Biochemist: The target is a DUF3509 domain-containing protein from Pseudomonas, with this sequence: MDNPFKYLSDAFKDDFEVRFVIERMDGSLVLVLSDNERVKVRRALSGDQLGDPDRLEQIVQSIRFGLAIDSGDGLSGLDRLSAEGLHRAG

The starting design is an 88-residue minibinder: SKLRNMVSKVLKDSDASIDVAINYLLGKIKKEFFSSEAQKELFSKLSKEWYKKKLEKLKKEYKKKSEKEMEKVLVKAFSEIIEEVLNN

Folding the sequences together gives this model.
């Protein structure tokens, strides 16, 4: 992918401050999503993941799913049904 | 050129800080411009030395330079490093 930073920023900028942090000089980065100066997501991404549009899309979807579970509001009806299922099925 | 297009696309409308963009670009150049491990190792050494020397200046000037000006600076610097590796 030619510009993964714009892709990642566009995916989350409506709801979060998007930051990218270097921890290694190997083409990798850490994606940091903050809401009102509180960090909600830290996700390490390799240079190979950043360069692959399909993998990057899967990562974005994974992050969005985790955020929806944490919020509860966007999935409240489905989360309640899922929680009841987990309690019964074990 | 391939290098200029690569730098231009990463810098365009980017929310990444300049050090993040450079780190990504150096990794991509290392992978795409060199096939031998010796060339890759030399590129890594030279690019780290260049980065250390230029980091403070680039951070100060990044806020003041246009996207086109920064593209020109990076393309020139990366070209010089690539040429040095290829000439060894």
């Amino acid at each position: 992918m030619d510009n993964p930073f714009k892709y990642l920023s566009d995916a989350f900028k409506d709801d979060f401050e998007v930051r990218f942090v270097i921890e290694r000089m190997d083409g990798s980065l850490v994606l940091v999503l903050s809401d009102n100066e509180r960090v909600k997501v830290r996700r390490a991404l390799s240079g190979d993941q950043l360069g692959d549009p399909d993998r990057l899309e899967q990562i974005v979807q994974s992050i969005r799913f985790g955020l929806a579970i944490d919020s509860g509001d966007g999935l409240s009806g489905l989360d309640r049904l899922s929680a009841e299922g987990l309690h019964r099925a074990g | 050129s391939k290098l200029r297009n690569m730098v231009s696309k990463v810098l365009k409308d980017s929310d990444a800080s300049i050090d993040v963009a450079i780190n990504y670009l150096l990794g991509k150049i290392k992978k795409e411009f060199f096939s031998s491990e010796a060339q890759k190792e030399l590129f890594s050494k030279l690019s780290k030395e260049w980065y250390k020397k230029k980091l403070e200046k680039l951070k100060k000037e990044y806020k003041k330079k246009s996207e086109k000006e920064m593209e020109k600076v990076l393309v020139k610097a990366f070209s010089e490093i690539i040429e040095e590796v290829l000439n060894n």

How does it sit on the target?

Structural biologist: It has no pose that can be placed with confidence. All the structures and binding effects here are computed, not measured.

Biochemist: Call the best design at each stage the parent sequence. Does the mutant with S14M and D19W bind more tightly than the start?

Structural biologist: No, predicted binding is weaker. The mutations put bulky hydrophobic side chains in a binder loop and helix 2. Neither design has a reliable pose, so contacts cannot explain the drop.

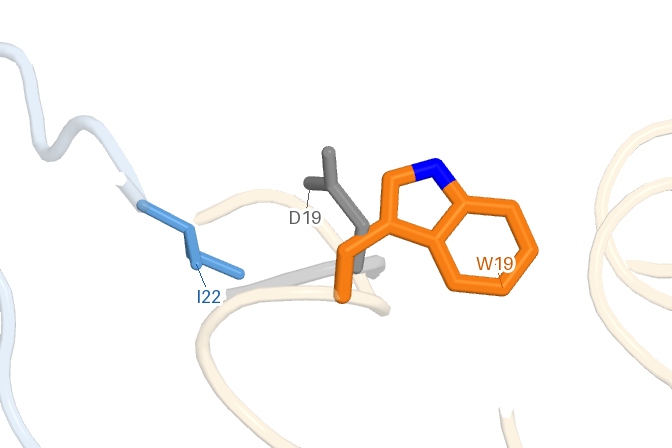
D19W near target Ile22, with the old side chain gray, the new one orange and target residues blue. In every panel, a dashed line is a polar contact in that particular model; the description keeps to bonds found in a majority of the models.

Biochemist: Can I order K31N without worrying about losing binding?

Structural biologist: Yes, binding is expected to hold steady. Asn31, in binder helix 2, only grazes target Asp48. The parent sequence stays unchanged.

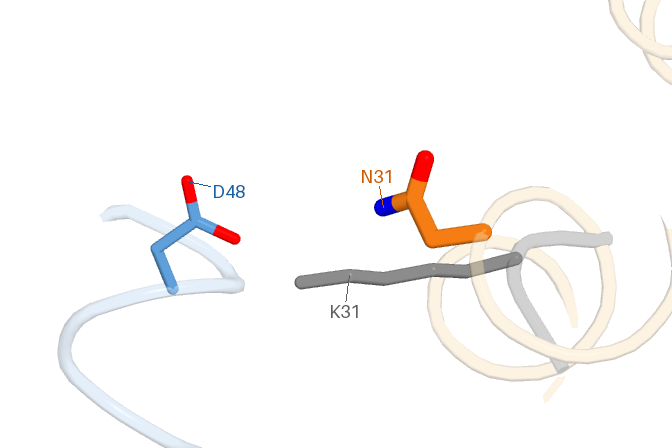
K31N beside target Asp48.

Biochemist: Does the G27D mutant bind less or more avidly?

Structural biologist: Far more avidly, in the prediction. The binder now has a defined pose, with Asp27 in helix 2 resting against the target's loop residues Asp26 and Gly27. Replacing glycine may steady the helix and add contact surface, though that doesn't explain why an acid suits this spot. G27D joins the parent sequence.

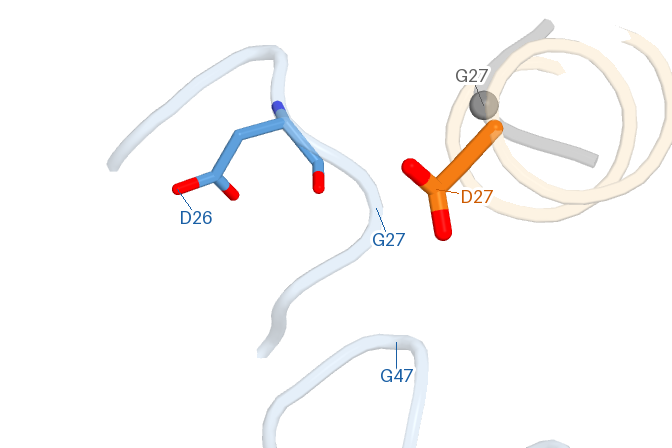
Binder mutation G27D with target Asp26, Gly27 and Gly47.

Biochemist: Do Y24F and D27S together leave affinity intact?

Structural biologist: No, computed affinity drops. Binder Tyr24, in helix 2, hydrogen-bonds to the backbone of target Met1 and lies against Pro4, Phe5, Leu50 and Gly51. Phenylalanine lacks the hydroxyl, and loses that bond and the Gly51 contact. The shorter binder Ser27 hardly reaches the target loop. Either loss could matter.

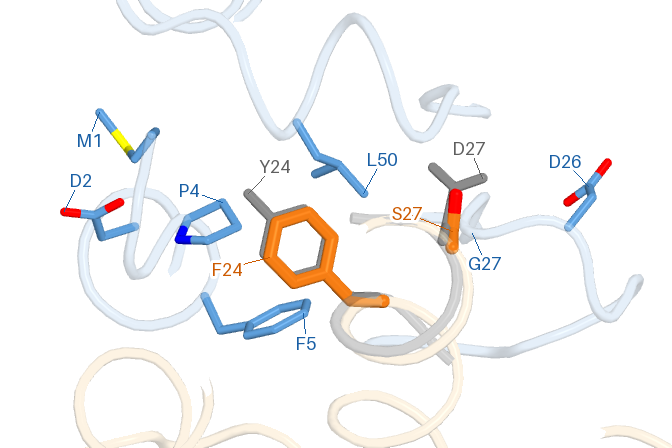
Y24F and D27S with target Met1, Pro4, Phe5, Asp26, Gly27 and Leu50.

Biochemist: Does the D27N mutant bind more tightly than the parent sequence?

Structural biologist: No, modelled binding is weaker. Asparagine meets target Asp26 and Gly27 as aspartate does, so the contacts give no explanation. Since their sizes are similar, I infer that the carboxylate itself matters.

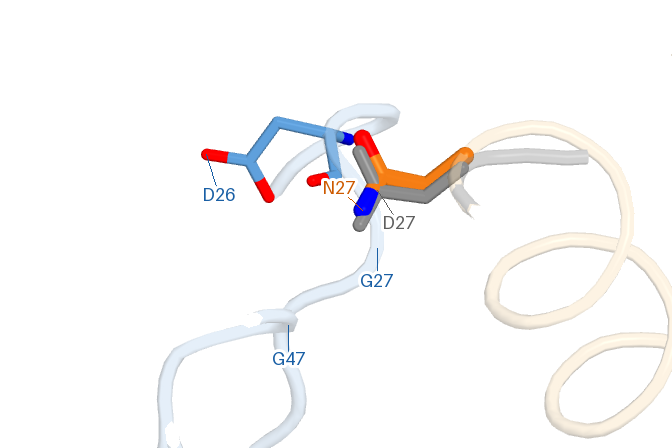
D27N with target Asp26, Gly27 and Gly47.

Biochemist: Can I order D19L without risking binding?

Structural biologist: No, binding is predicted to drop. Binder Asp19, in helix 2, sits against target Ile22, which leucine only brushes. A hydrophobic neighbor apparently isn't enough to make leucine fit.

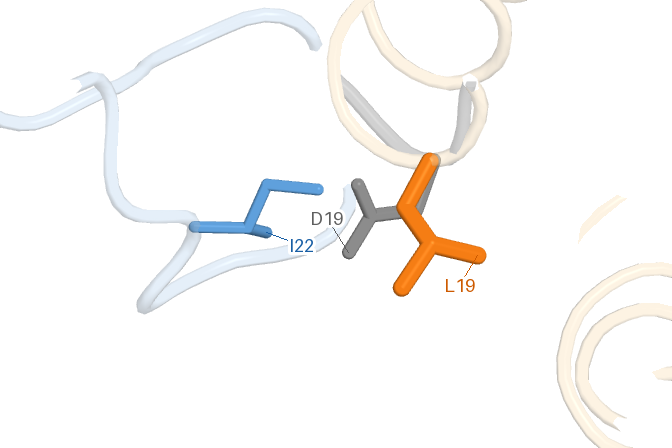
D19L beside target Ile22.

Biochemist: Would the N23L mutant bind less or more avidly?

Structural biologist: Far less avidly, by prediction. Asn23, in binder helix 2, nestles against target Ile22 and Gly27 and hydrogen-bonds to the backbone of Asp26, Gly27 and Ser28. Leucine's side chain cannot make those bonds, and the mutant has no dependable pose. The amide probably anchors the binder to this loop.

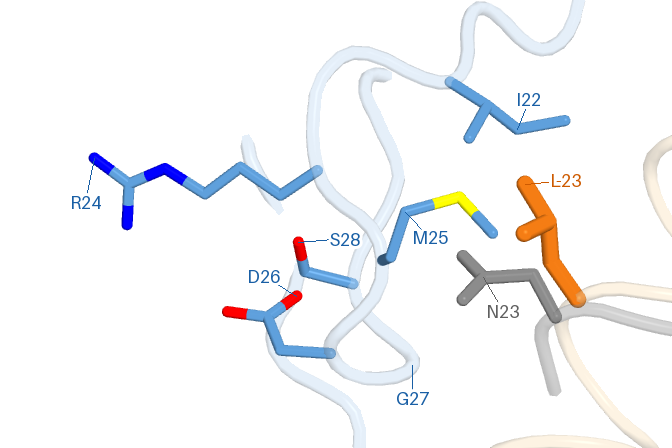
N23L with target Ile22 and Arg24 through Ser28.

Biochemist: Does D13S leave affinity intact?

Structural biologist: No, predicted affinity falls sharply. Asp13, in a binder loop, lies against target Lys6, and with serine the pose becomes uncertain. Attraction between the opposite charges may help hold that loop in place.

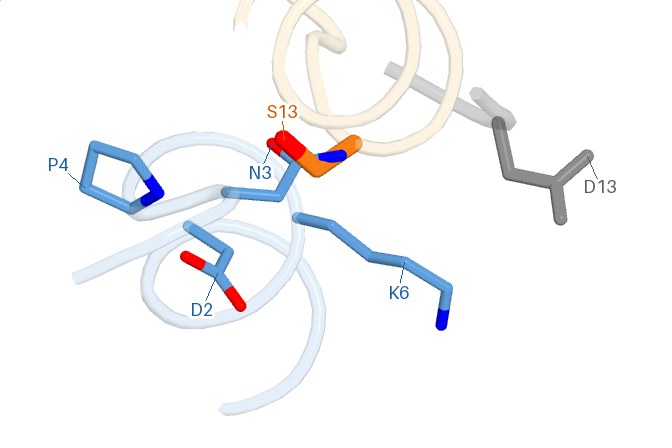
D13S laid onto the parent's pose, with target Asp2, Asn3, Pro4 and Lys6.

Biochemist: Does the K28R mutant bind the target more tightly?

Structural biologist: Yes, it is predicted to. Lys28, in binder helix 2, grazes target Met1, while arginine grazes Gly51 instead. Such faint contacts don't account for the gain. The parent sequence now carries G27D and K28R.

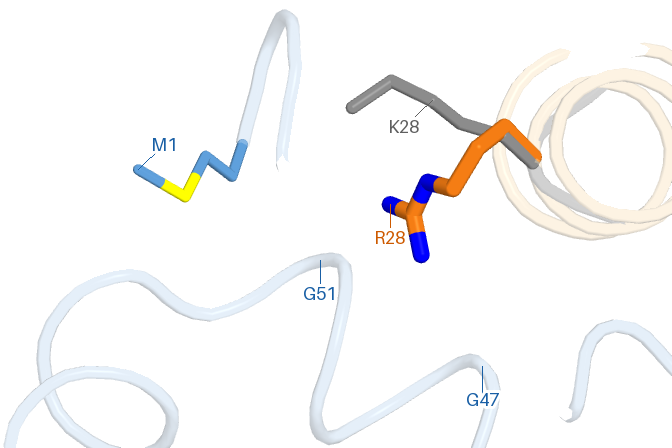
K28R with target Met1, Gly47 and Gly51.

Biochemist: Can I order D13K and expect to keep binding?

Structural biologist: No, a large loss is expected. The binder's aspartate against target Lys6 becomes another positive charge, and no reliable pose remains. Repulsion may contribute, but neutral serine also fares badly, which points to losing the acid.

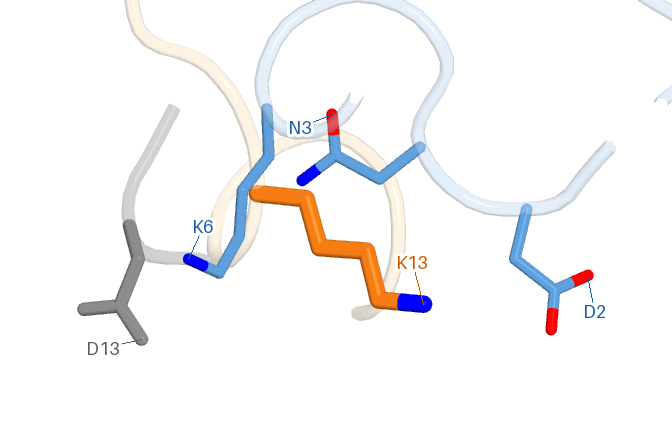
D13K laid onto the parent's pose, with target Asp2, Asn3 and Lys6.

Biochemist: With A16W and V20F, is binding less or more avid?

Structural biologist: Much less avid, as modelled. Ala16, in a binder loop, touches target Phe5 and Phe20, whereas tryptophan meets Asn3, Phe5 and Lys6. At binder position 20, in helix 2, phenylalanine keeps valine's target partners, Phe5, Phe20 and Ile22.

Elsewhere, the backbone hydrogen bond to target Asn3 passes from binder Lys9 to Val10, binder Tyr24 gains target Gly51, and binder Asp15 loses its hold on target Ser9. The added bulk seems to shift the binder, though neither mutation can be blamed alone.

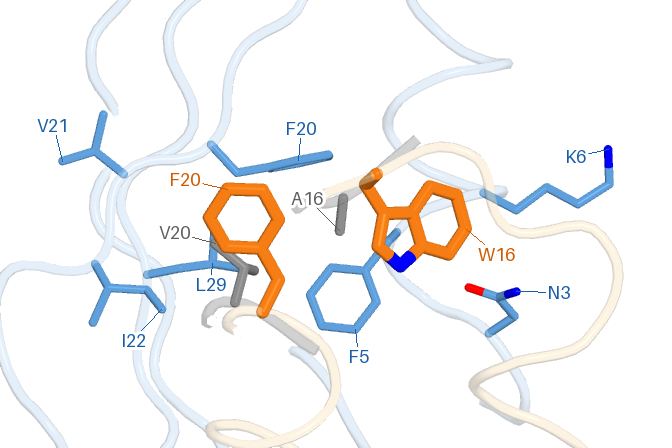
A16W and V20F with target Asn3, Phe5, Lys6, Phe20 and Ile22.

Biochemist: Does K31F preserve affinity?

Structural biologist: No, computed affinity drops. Binder Lys31 forms a salt bridge with target Asp48, while phenylalanine finds no lasting contact. Binder Tyr24 picks up target Gly51, but in this parent that apparently doesn't make up for the lost charge pair.

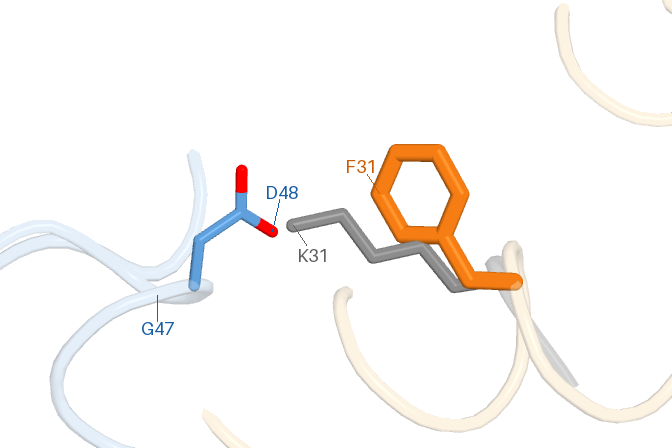
K31F with target Gly47 and Asp48.

Biochemist: Does the mutant with D15L and N23D bind more tightly?

Structural biologist: No, predicted binding is far weaker, and the pose is unresolved. Asp15, in a binder loop, hydrogen-bonds to target Ser9, which leucine's side chain cannot do. Binder Asn23 here bonds to the backbone of target Arg24, Asp26, Gly27 and Ser28. Aspartate cannot donate such bonds and brings a negative charge near target Asp26. Either mutation could be responsible.

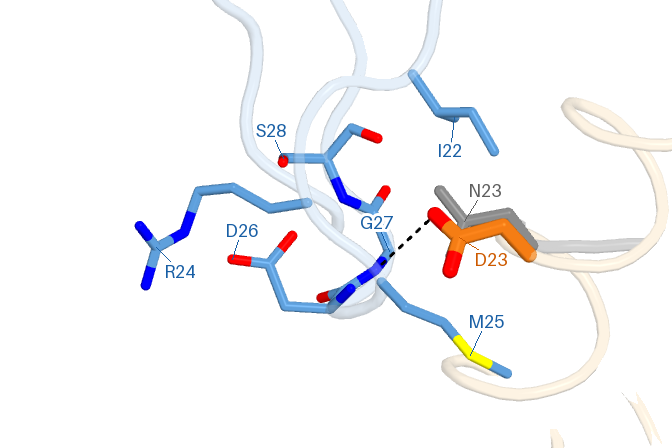
N23D with target Ile22 and Arg24 through Ser28.

Biochemist: Can I order K9E with Y24L without losing binding?

Structural biologist: No, binding is expected to fall steeply. Lys9, in binder helix 1, makes a salt bridge with target Asp2, which glutamate would probably repel. Leucine lacks the ring and hydroxyl that binder Tyr24 uses on target Pro4, Phe5, Leu50 and Met1. The mutant cannot be placed reliably, and the two effects can't be separated.

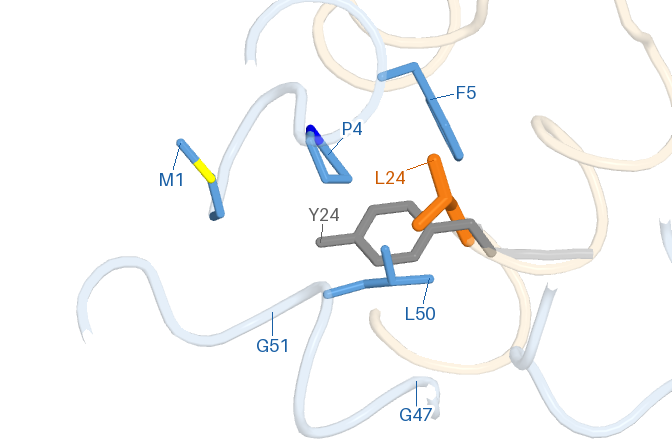
Y24L laid onto the parent's pose, with target Met1, Pro4, Phe5 and Leu50.

Biochemist: Does the V10Q mutant bind less or more avidly?

Structural biologist: Far less avidly, in the prediction. Val10, in binder helix 1, leans on target Phe5. Glutamine trades that for a hydrogen bond to the backbone of target Asp2, while binder Lys9 and Tyr24 lose their bonds to target Asn3 and Met1, respectively. The nonpolar contact may keep those partners aligned.

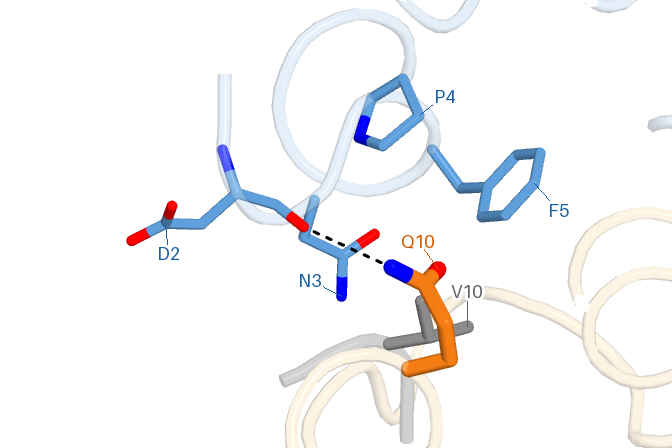
V10Q with target Asp2, Asn3, Pro4 and Phe5.

Biochemist: Do A21M and Q39K leave affinity unchanged?

Structural biologist: No, predicted affinity actually increases. Ala21, in binder helix 2, scarcely reaches target Phe5, whereas the longer, flexible methionine settles against it. Binder Val10 gains a backbone hydrogen bond to target Asn3, and binder Tyr24 gains target Gly51. Position 39, in binder helix 3, has no lasting target contact as either residue. Methionine offers a plausible explanation, but no mutant isolates it. Both mutations are kept.

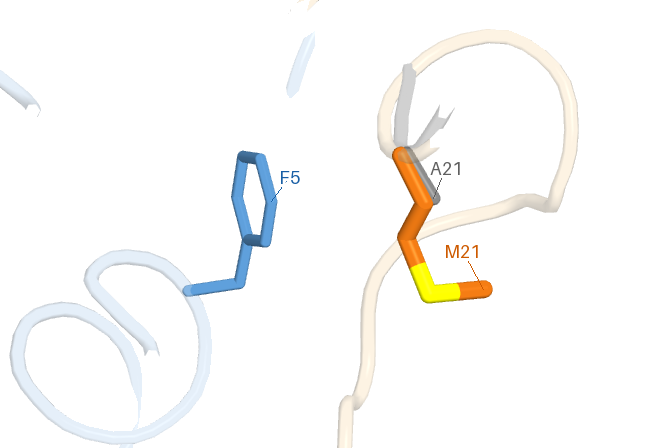
A21M beside target Phe5.

Biochemist: Which design comes out best overall?

Structural biologist: The one carrying A21M, G27D, K28R and Q39K. It has a confidently modelled interface and is predicted to bind far better than the start: SKLRNMVSKVLKDSDASIDVMINYLLDRIKKEFFSSEAKKELFSKLSKEWYKKKLEKLKKEYKKKSEKEMEKVLVKAFSEIIEEVLNN

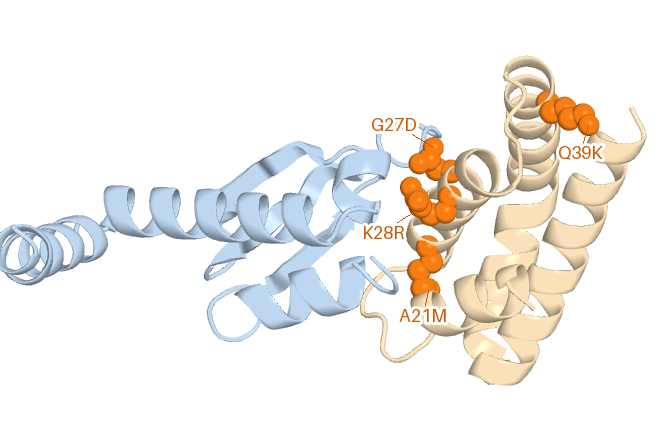
The final complex, with the target pale blue, the binder pale orange and the side chains changed by A21M, G27D, K28R and Q39K as orange spheres.

Biochemist: So what does this target want from a binder?

Structural biologist: The predictions favor nonpolar side chains around target Phe5, supplied by binder Val10, Ala16, Val20 and Met21, with Tyr24 adding a ring and a hydrogen bond. At the target loop around Asp26, they favor the amide of binder Asn23 and the acid of Asp27, even though the latter lies near target Asp48. Binder Lys48 and Tyr51 also touch target Met25, but remain untested.

Around that core they favor complementary polar pairs: binder Lys9 with target Asp2, Asp13 with target Lys6, Asp15 with target Ser9 and Lys31 with target Asp48. They also prefer arginine to lysine at binder position 28. The evidence for binder positions 9, 15, 16, 20, 21 and 24 comes only from double mutants.

On the binder, the predictions argue against placing large aromatics at 16 and 20 together, putting glutamine at 10, replacing Asn23, or giving up the aspartates at 13, 19 and 27.